The binder covered a mostly helical surface of an HPt domain-containing protein from Pseudoalteromonas, where leucines and phenylalanines lay among polar side chains. All structures and effects on binding described here were computed predictions, not measurements.

Target sequence: MDVKINQEALFAMQDLLQDQFLPTLEFCLTEFDRLHADLERDFDVNVTDTIRHAHSLKSNAAQFGAESLAQLAREIEHALGQGDSAHALSLKQALPAHISATKEQINKAI

Starting minibinder, 65 residues: SSPEYIEEMKAAKRRLLNAIMNKLIRQGVTITDEQRQAILDYFIDKPWDKTAEEYTAEIREILGV

Co-folded model of the target and the binder:
Amino acid sequence: MDVKINQEALFAMQDLLQDQFLPTLEFCLTEFDRLHADLERDFDVNVTDTIRHAHSLKSNAAQFGAESLAQLAREIEHALGQGDSAHALSLKQALPAHISATKEQINKAI
Amino acid sequence: SSPEYIEEMKAAKRRLLNAIMNKLIRQGVTITDEQRQAILDYFIDKPWDKTAEEYTAEIREILGV
Repeated sequence: MDVKINQEALFAMQDLLQDQFLPTLEFCLTEFDRLHADLERDFDVNVTDTIRHAHSLKSNAAQFGAESLAQLAREIEHALGQGDSAHALSLKQALPAHISATKEQINKAI
Repeated sequence: SSPEYIEEMKAAKRRLLNAIMNKLIRQGVTITDEQRQAILDYFIDKPWDKTAEEYTAEIREILGV
């Protein structure tokens, strides 16, 4: 599992948010867990909602420089959009470890 | 979702939207207090599914800049 952090994007958010960066980042990191739980809940139940959760995870991850997590979420979104639920399932199973490692790497980079 | 989570989500979204508008002001865009509040009101009940760049593009469109 290759976790990749886009430090330029992360520092751009720091410059944008200034003294609000840390509280906003902390909320974003908790959102990774909530969106993963939403994906687990709706997978094989409501494909439209599952696609929306993957899209939100992609956007939130990209926002704070979680580049490889955003890439994984984008691949899940795309596989579901193609009707390839078996591929989406395989990708989804990598999310817990990838989220945990991503949080660790972001915390080291700030 | 609990009421506490909803308020945390709204607070985080307001922080992002205000930071974007403050950056636009530093870049020379005029934003009145009334415009700022209208932009916040427009986005606050919508899903948070966009990046800062995407929100910035929508805010520019709302402002006509």

The binder's first helix ran across target Leu16, Leu17 and Phe27, while a loop reached target His55, Ser59 and Gln63. Each round made substitutions in the template, the best design up to that point.

Round 1 combined Glu8Val and Ala12Met, both at target Phe27, Ile20Val at target Leu16, and Asp49His, where the loop backbone had hydrogen-bonded to target His55 and Ser59. With these, the binder likely ranked far below the template. It found no reliable placement, and no single substitution could be blamed.

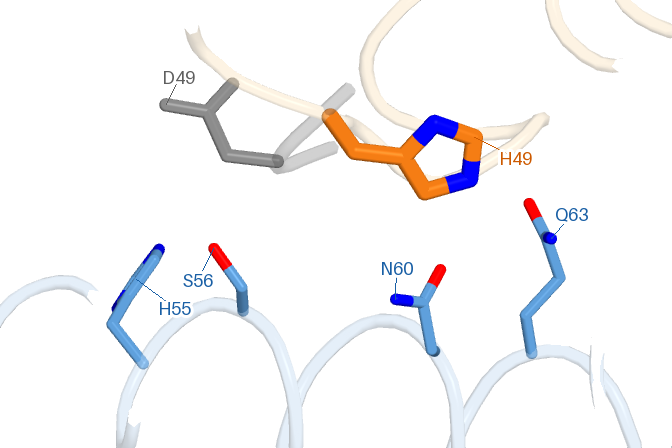
Asp49His near target His55, Ser56, Asn60 and Gln63, with the old side chain gray, the new one orange and target residues blue. Only one of the repeated predictions is pictured each time, with dashes for its possible hydrogen bonds; only those that persist from model to model count as bonds in the text.

Round 2 paired Met9Arg, in the helix against target Phe27, with Thr51Ile, where the loop had grazed target Ser59 and Gln63. The model said the pair greatly strengthened the interface, and it became the template. Arg9 kept the contact despite the like charge of target Arg34 nearby, and Ile51 settled against target Ala62 and Gln63. Added nonpolar packing may have helped, though neither change was isolated.

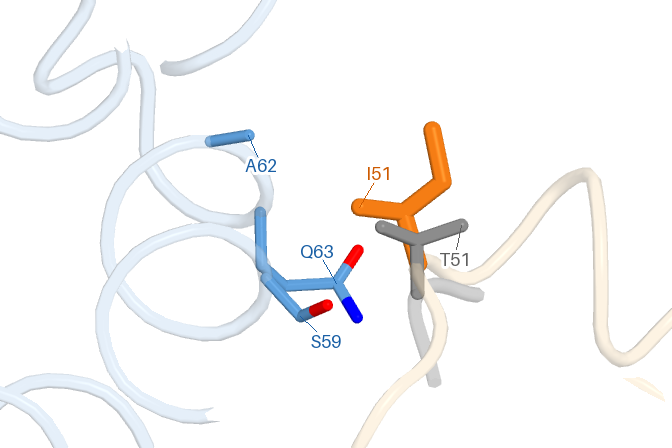
Thr51Ile beside target Ser59, Ala62 and Gln63.

Round 3 tried Glu8Ile, Arg15Asn, Asp49Ser and Ile51His. In the helix, Arg15 had lain along target Gln20 and Pro23 and hydrogen-bonded to target Thr24. Following these changes, predicted binding was much weaker. Asn15 reached only target Gln20, Ser49 lost the bond to target His55, and His51 made only glancing contact, so several losses probably added up.

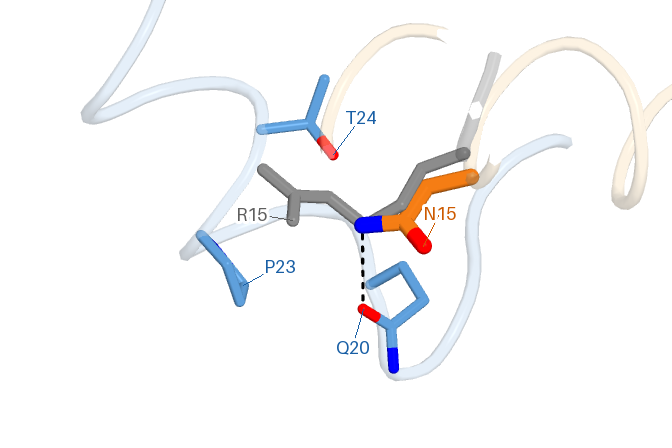
Arg15Asn with target Gln20, Pro23 and Thr24.

Round 4 introduced Tyr5His, Arg15Trp, Ile20Val and Lys50Leu. Tyr5 had touched target Phe27 and Arg34 and hydrogen-bonded to target Glu31, while Ile20 and Lys50 were marginal. Modelled in complex, this variant seemed a far weaker binder. His5 preserved its contacts, but Trp15 lacked the hydrogen bond to target Thr24, one possible cause.

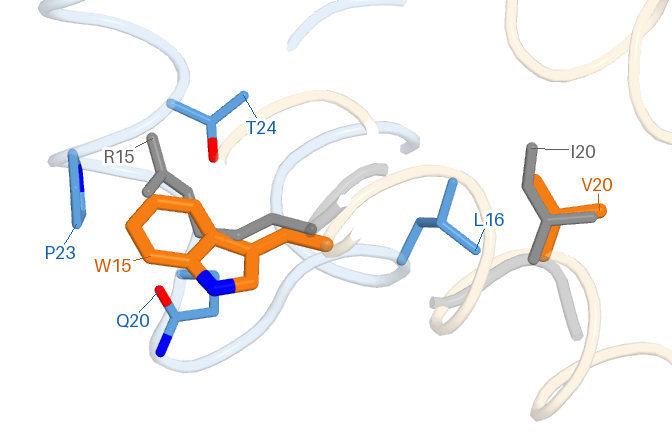
Arg15Trp and Ile20Val with target Leu16, Gln20, Pro23 and Thr24.

Round 5 made Ser1Glu, Leu16Tyr, Ala19Leu and Asp49Gln. Binder Ser1 and Leu16 had only brushed the target, whereas Ala19 sat against target Leu16 and Leu17. With this set, the binder likely fell far below the template. No dependable complex emerged; the larger helix side chains may have crowded the target's leucines.

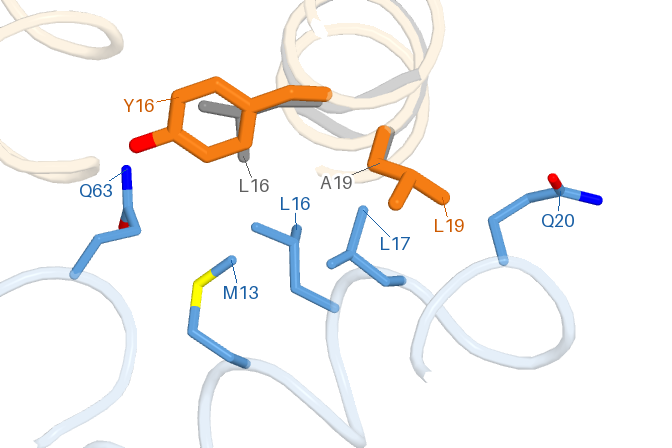
Leu16Tyr and Ala19Leu, laid onto the earlier design's pose, with target Met13, Leu16, Leu17, Gln20 and Gln63.

Round 6 joined Ala12Val, facing target Phe27, to Ile51Tyr, facing target Ala62 and Gln63. The model indicated a much weaker interface. The binder shifted, with Tyr51 meeting target Asn6 and Ala9. Binder Arg9 gained a salt bridge to target Glu31, but Tyr5 lost its bond to that residue and its packing on target Phe27. One or both larger residues apparently did not fit the original arrangement.

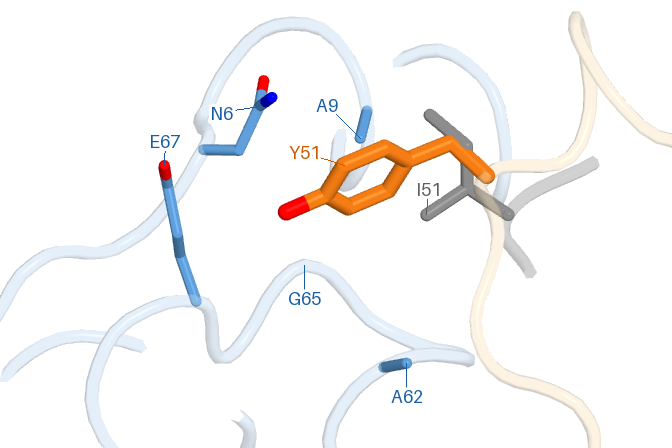
Ile51Tyr, with the old binder laid onto the new pose, near target Asn6, Ala9, Ala62, Gly65 and Glu67.

Round 7 tested Ala19Ile, against target Leu16 and Leu17, and Lys50Ser, at the fringe of target Ser59 and Gln63. Afterward the binder was expected to bind far more weakly. Its position was uncertain, as in round 5, again suggesting little room at residue 19, although Lys50Ser could have contributed.

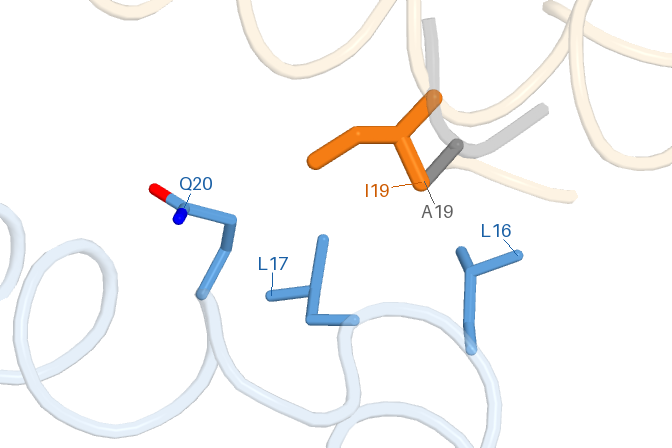
Ala19Ile near target Leu16, Leu17 and Gln20.

Round 8 reversed a charge beside target Phe27 with Glu8Lys. The modelled variant seemed no different as a binder, and the template stayed. Lys8 kept the contact, and binder Ile20 closed onto target Leu16. The aromatic ring presumably met the hydrocarbon stem that glutamate and lysine share.

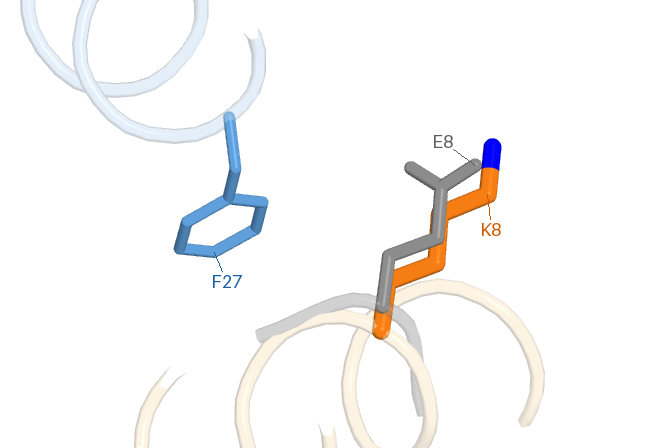
Glu8Lys beside target Phe27.

Round 9 coupled Trp48Phe with Ile51Thr in the loop. Trp48 had rested on target Phe27, its backbone bonded to target Asn60, and Ile51 on target Ala62 and Gln63. With both changes, the binder likely ranked alongside the template, which was retained. Phe48 kept both interactions, Thr51 made only light contact, and Asp49 picked up target Ser56. The substitutions were either neutral or offset each other.

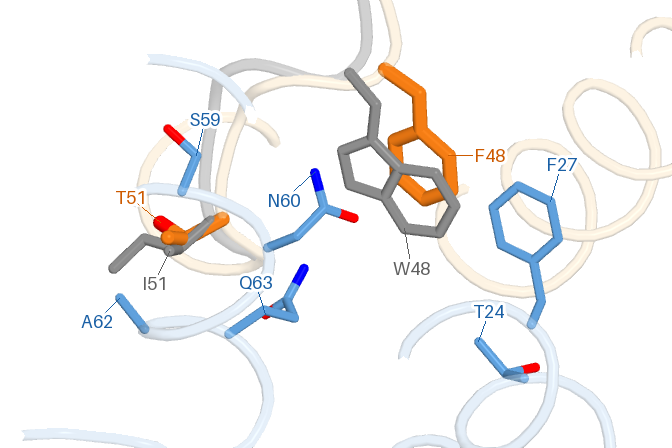
Trp48Phe and Ile51Thr with target Thr24, Phe27, Ser59, Asn60, Ala62 and Gln63.

Round 10 changed only the residue against target Ala62 and Gln63, with Ile51His. The model said this weakened the interface. His51 held only the alanine contact, suggesting that a flat, polar ring fitted less well than branched isoleucine.

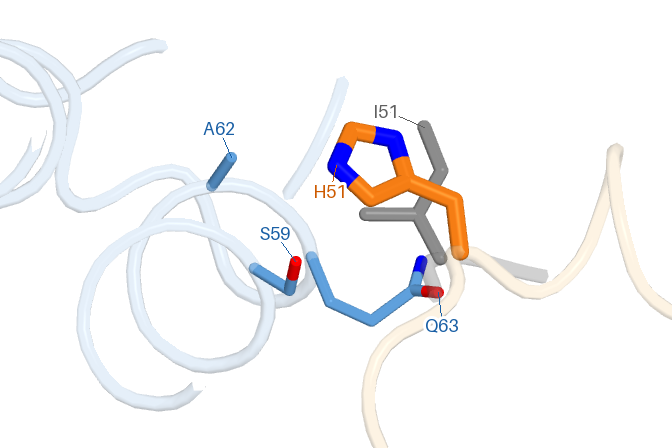
Ile51His beside target Ser59, Ala62 and Gln63.

Round 11 combined Glu8Lys, at target Phe27, with Asp49Glu, at target His55 and Ser59. Following this pair, predicted binding was about as strong as before, and neither was adopted. The contacts persisted, plausibly because Glu49 kept the charge and its hydrogen bonds came from the backbone.

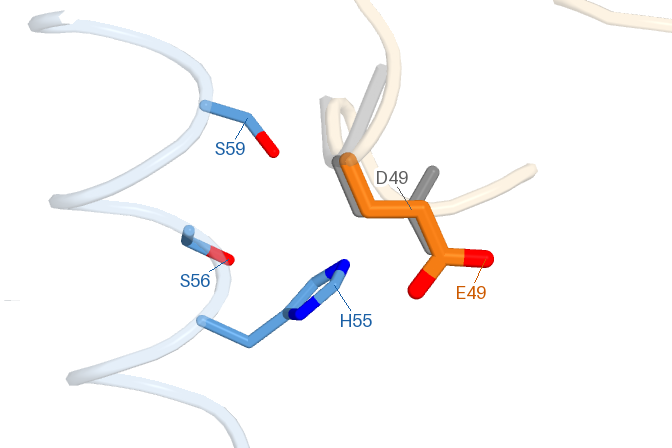
Asp49Glu with target His55, Ser56 and Ser59.

Round 12 took Trp48Phe alone, at target Phe27 and Asn60. Modelled with the target, the variant seemed a stronger binder and became the template. Its contacts were unchanged and did not explain the gain, though the smaller ring may have sat more easily. The result implied that Ile51Thr had cancelled this benefit in round 9.

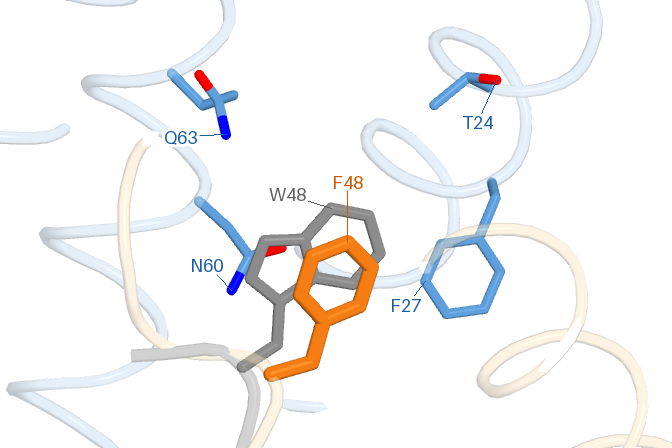
Trp48Phe with target Thr24, Phe27, Asn60 and Gln63.

Round 13 brought Ser1Pro, Glu8Lys, Lys10Gln and, in the second helix, Tyr42Gln. Ser1 had hydrogen-bonded to target Arg34 and Glu8 had touched target Phe27; the others had no lasting contact. With these, the binder likely ranked above the template, and all four were carried forward. Only Lys8 among them touched the target, but binder Leu16, Arg26 and Phe48 gained packing on target Leu17, Gln18 and Thr24, respectively. The loop gave up backbone bonds to target Ser59 and Asn60 and packing on target His55. The benefit may therefore have been indirect.

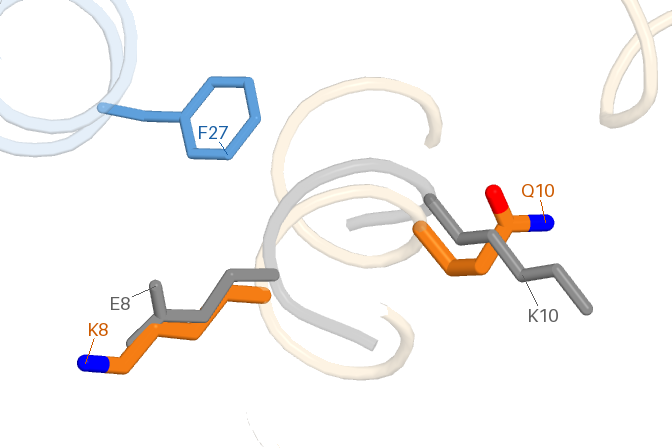
Glu8Lys and Lys10Gln with target Phe27.

Round 14 altered the first helix with Arg9Phe, Arg15Leu, Leu16Arg and Lys23Ile. The old residues had covered target Phe27, Gln20, Pro23, Leu17 and Leu16. Following these substitutions, computed binding was far weaker. The binder could not be placed with confidence, leaving the cause unresolved.

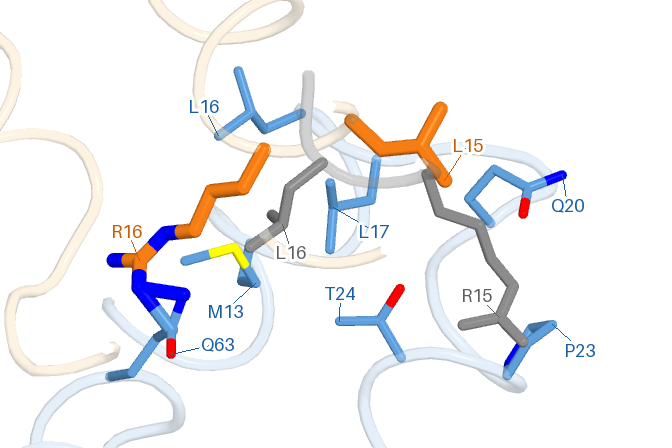
Arg15Leu and Leu16Arg near target Met13, Leu16, Leu17, Gln20, Pro23, Thr24 and Gln63.

Round 15 isolated Asp49His, where aspartate had hydrogen-bonded to target Ser59 and touched target Asn60. In the modelled complex, the variant seemed a weaker binder. His49 added contact with target Ser56 and moved its hydrogen bond to target Asn60. Losing the negative charge or the serine bond may have outweighed the extra packing.

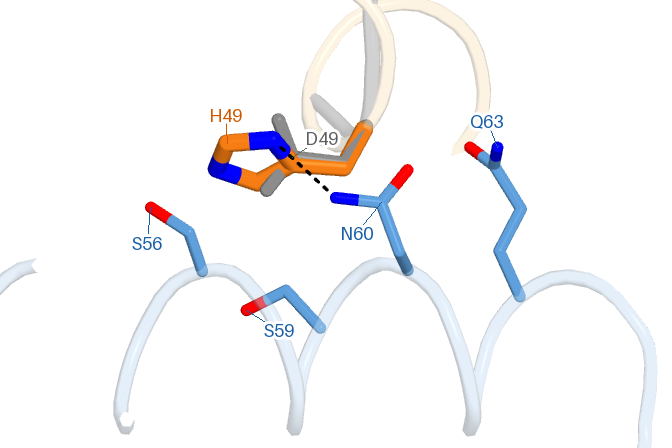
Asp49His with target Ser56, Ser59, Asn60 and Gln63.

Round 16 made Arg15Met, over target Gln20 and Pro23. With it, the binder likely ranked far below the template. Methionine touched the same residues, so the contacts gave no explanation, but arginine's charged, hydrogen-bonding tip may have mattered.

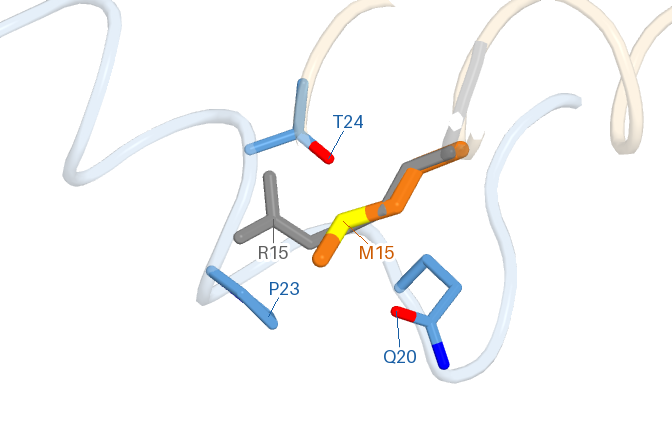
Arg15Met beside target Gln20, Pro23 and Thr24.

Round 17 restored two starting residues through Arg9Met and Phe48Trp. Both positions had touched target Phe27, and Phe48 also met target Thr24 and Phe64. The model said the pair weakened the interface, even though Trp48 added target Cys28 and a hydrogen bond to target Asn60. This agreed with the preference for phenylalanine in round 12, while the share of Arg9Met remained unknown.

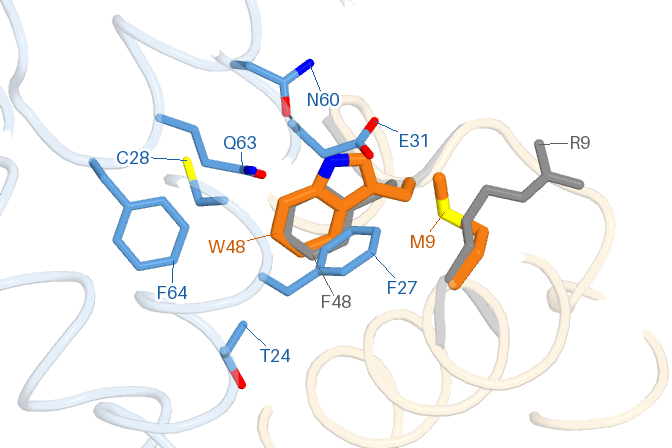
Phe48Trp and Arg9Met with target Thr24, Phe27, Cys28, Glu31, Asn60, Gln63 and Phe64.

Round 18 tried Arg15Tyr at the contact with target Gln20 and Pro23. Following it, the binder was predicted to bind more weakly. Tyr15 kept both contacts, while binder Ile20 slipped off target Leu16. A ring with a hydroxyl apparently could not fully replace the flexible, charged arginine.

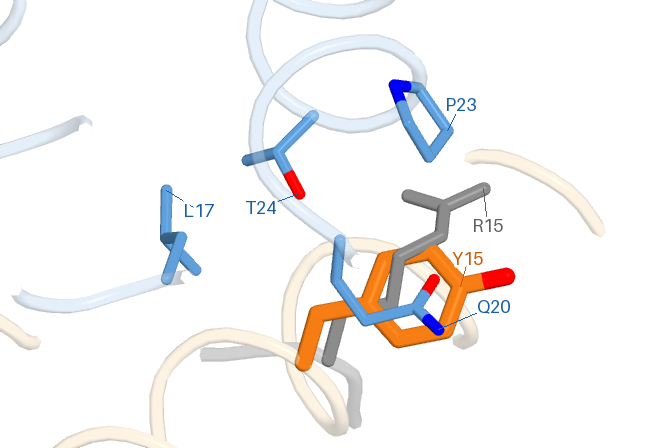
Arg15Tyr with target Leu17, Gln20, Pro23 and Thr24.

Round 19 combined Ala12Asn and Phe48Ile around target Phe27, Ala19Val at the target's leucine pair, and Asp49Ser at target Ser59 and Asn60. The modelled variant seemed a much weaker binder and had no trustworthy placement. Enlarging both alanines and removing an aromatic ring were plausible causes that could not be separated.

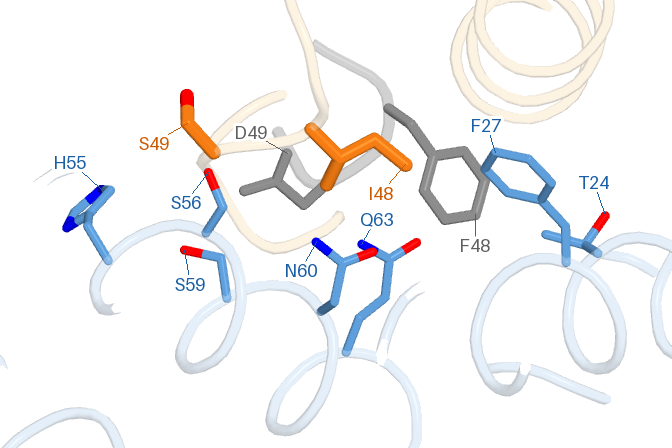
Phe48Ile and Asp49Ser near target Thr24, Phe27, His55, Ser56, Ser59, Asn60 and Gln63.

The best design came from round 13 and carried Ser1Pro, Glu8Lys, Met9Arg, Lys10Gln, Tyr42Gln, Trp48Phe and Thr51Ile. Its interface was confidently modelled, and its predicted binding ranked far above the start.

Final sequence: PSPEYIEKRQAAKRRLLNAIMNKLIRQGVTITDEQRQAILDQFIDKPFDKIAEEYTAEIREILGV

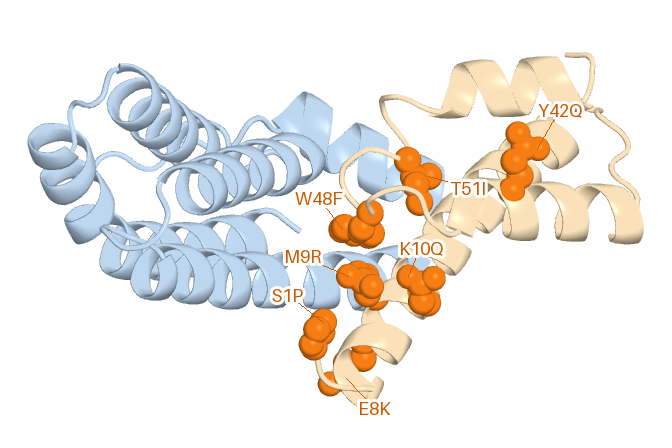
The whole final complex, with the target pale blue, the binder pale orange and side chains that differ from the start as orange spheres.

Overall, the predictions favored surrounding target Phe27 with binder positions 5, 8, 9, 12 and 48, with Tyr5 also hydrogen-bonding to target Glu31 and Arg34. Position 8 accepted either charge. Single substitutions gave the clearest preferences on the binder: phenylalanine over tryptophan at 48, arginine over methionine or tyrosine at 15, and isoleucine at 51 and aspartate at 49 over histidine. Glutamate also appeared acceptable at 49.

The predictions disfavored uncharged replacements for Arg15 and polar or aromatic residues at 51. They also favored keeping binder Ala12 small against target Phe27, and binder Ala19 small against target Leu16 and Leu17, although that evidence came only from combined substitutions.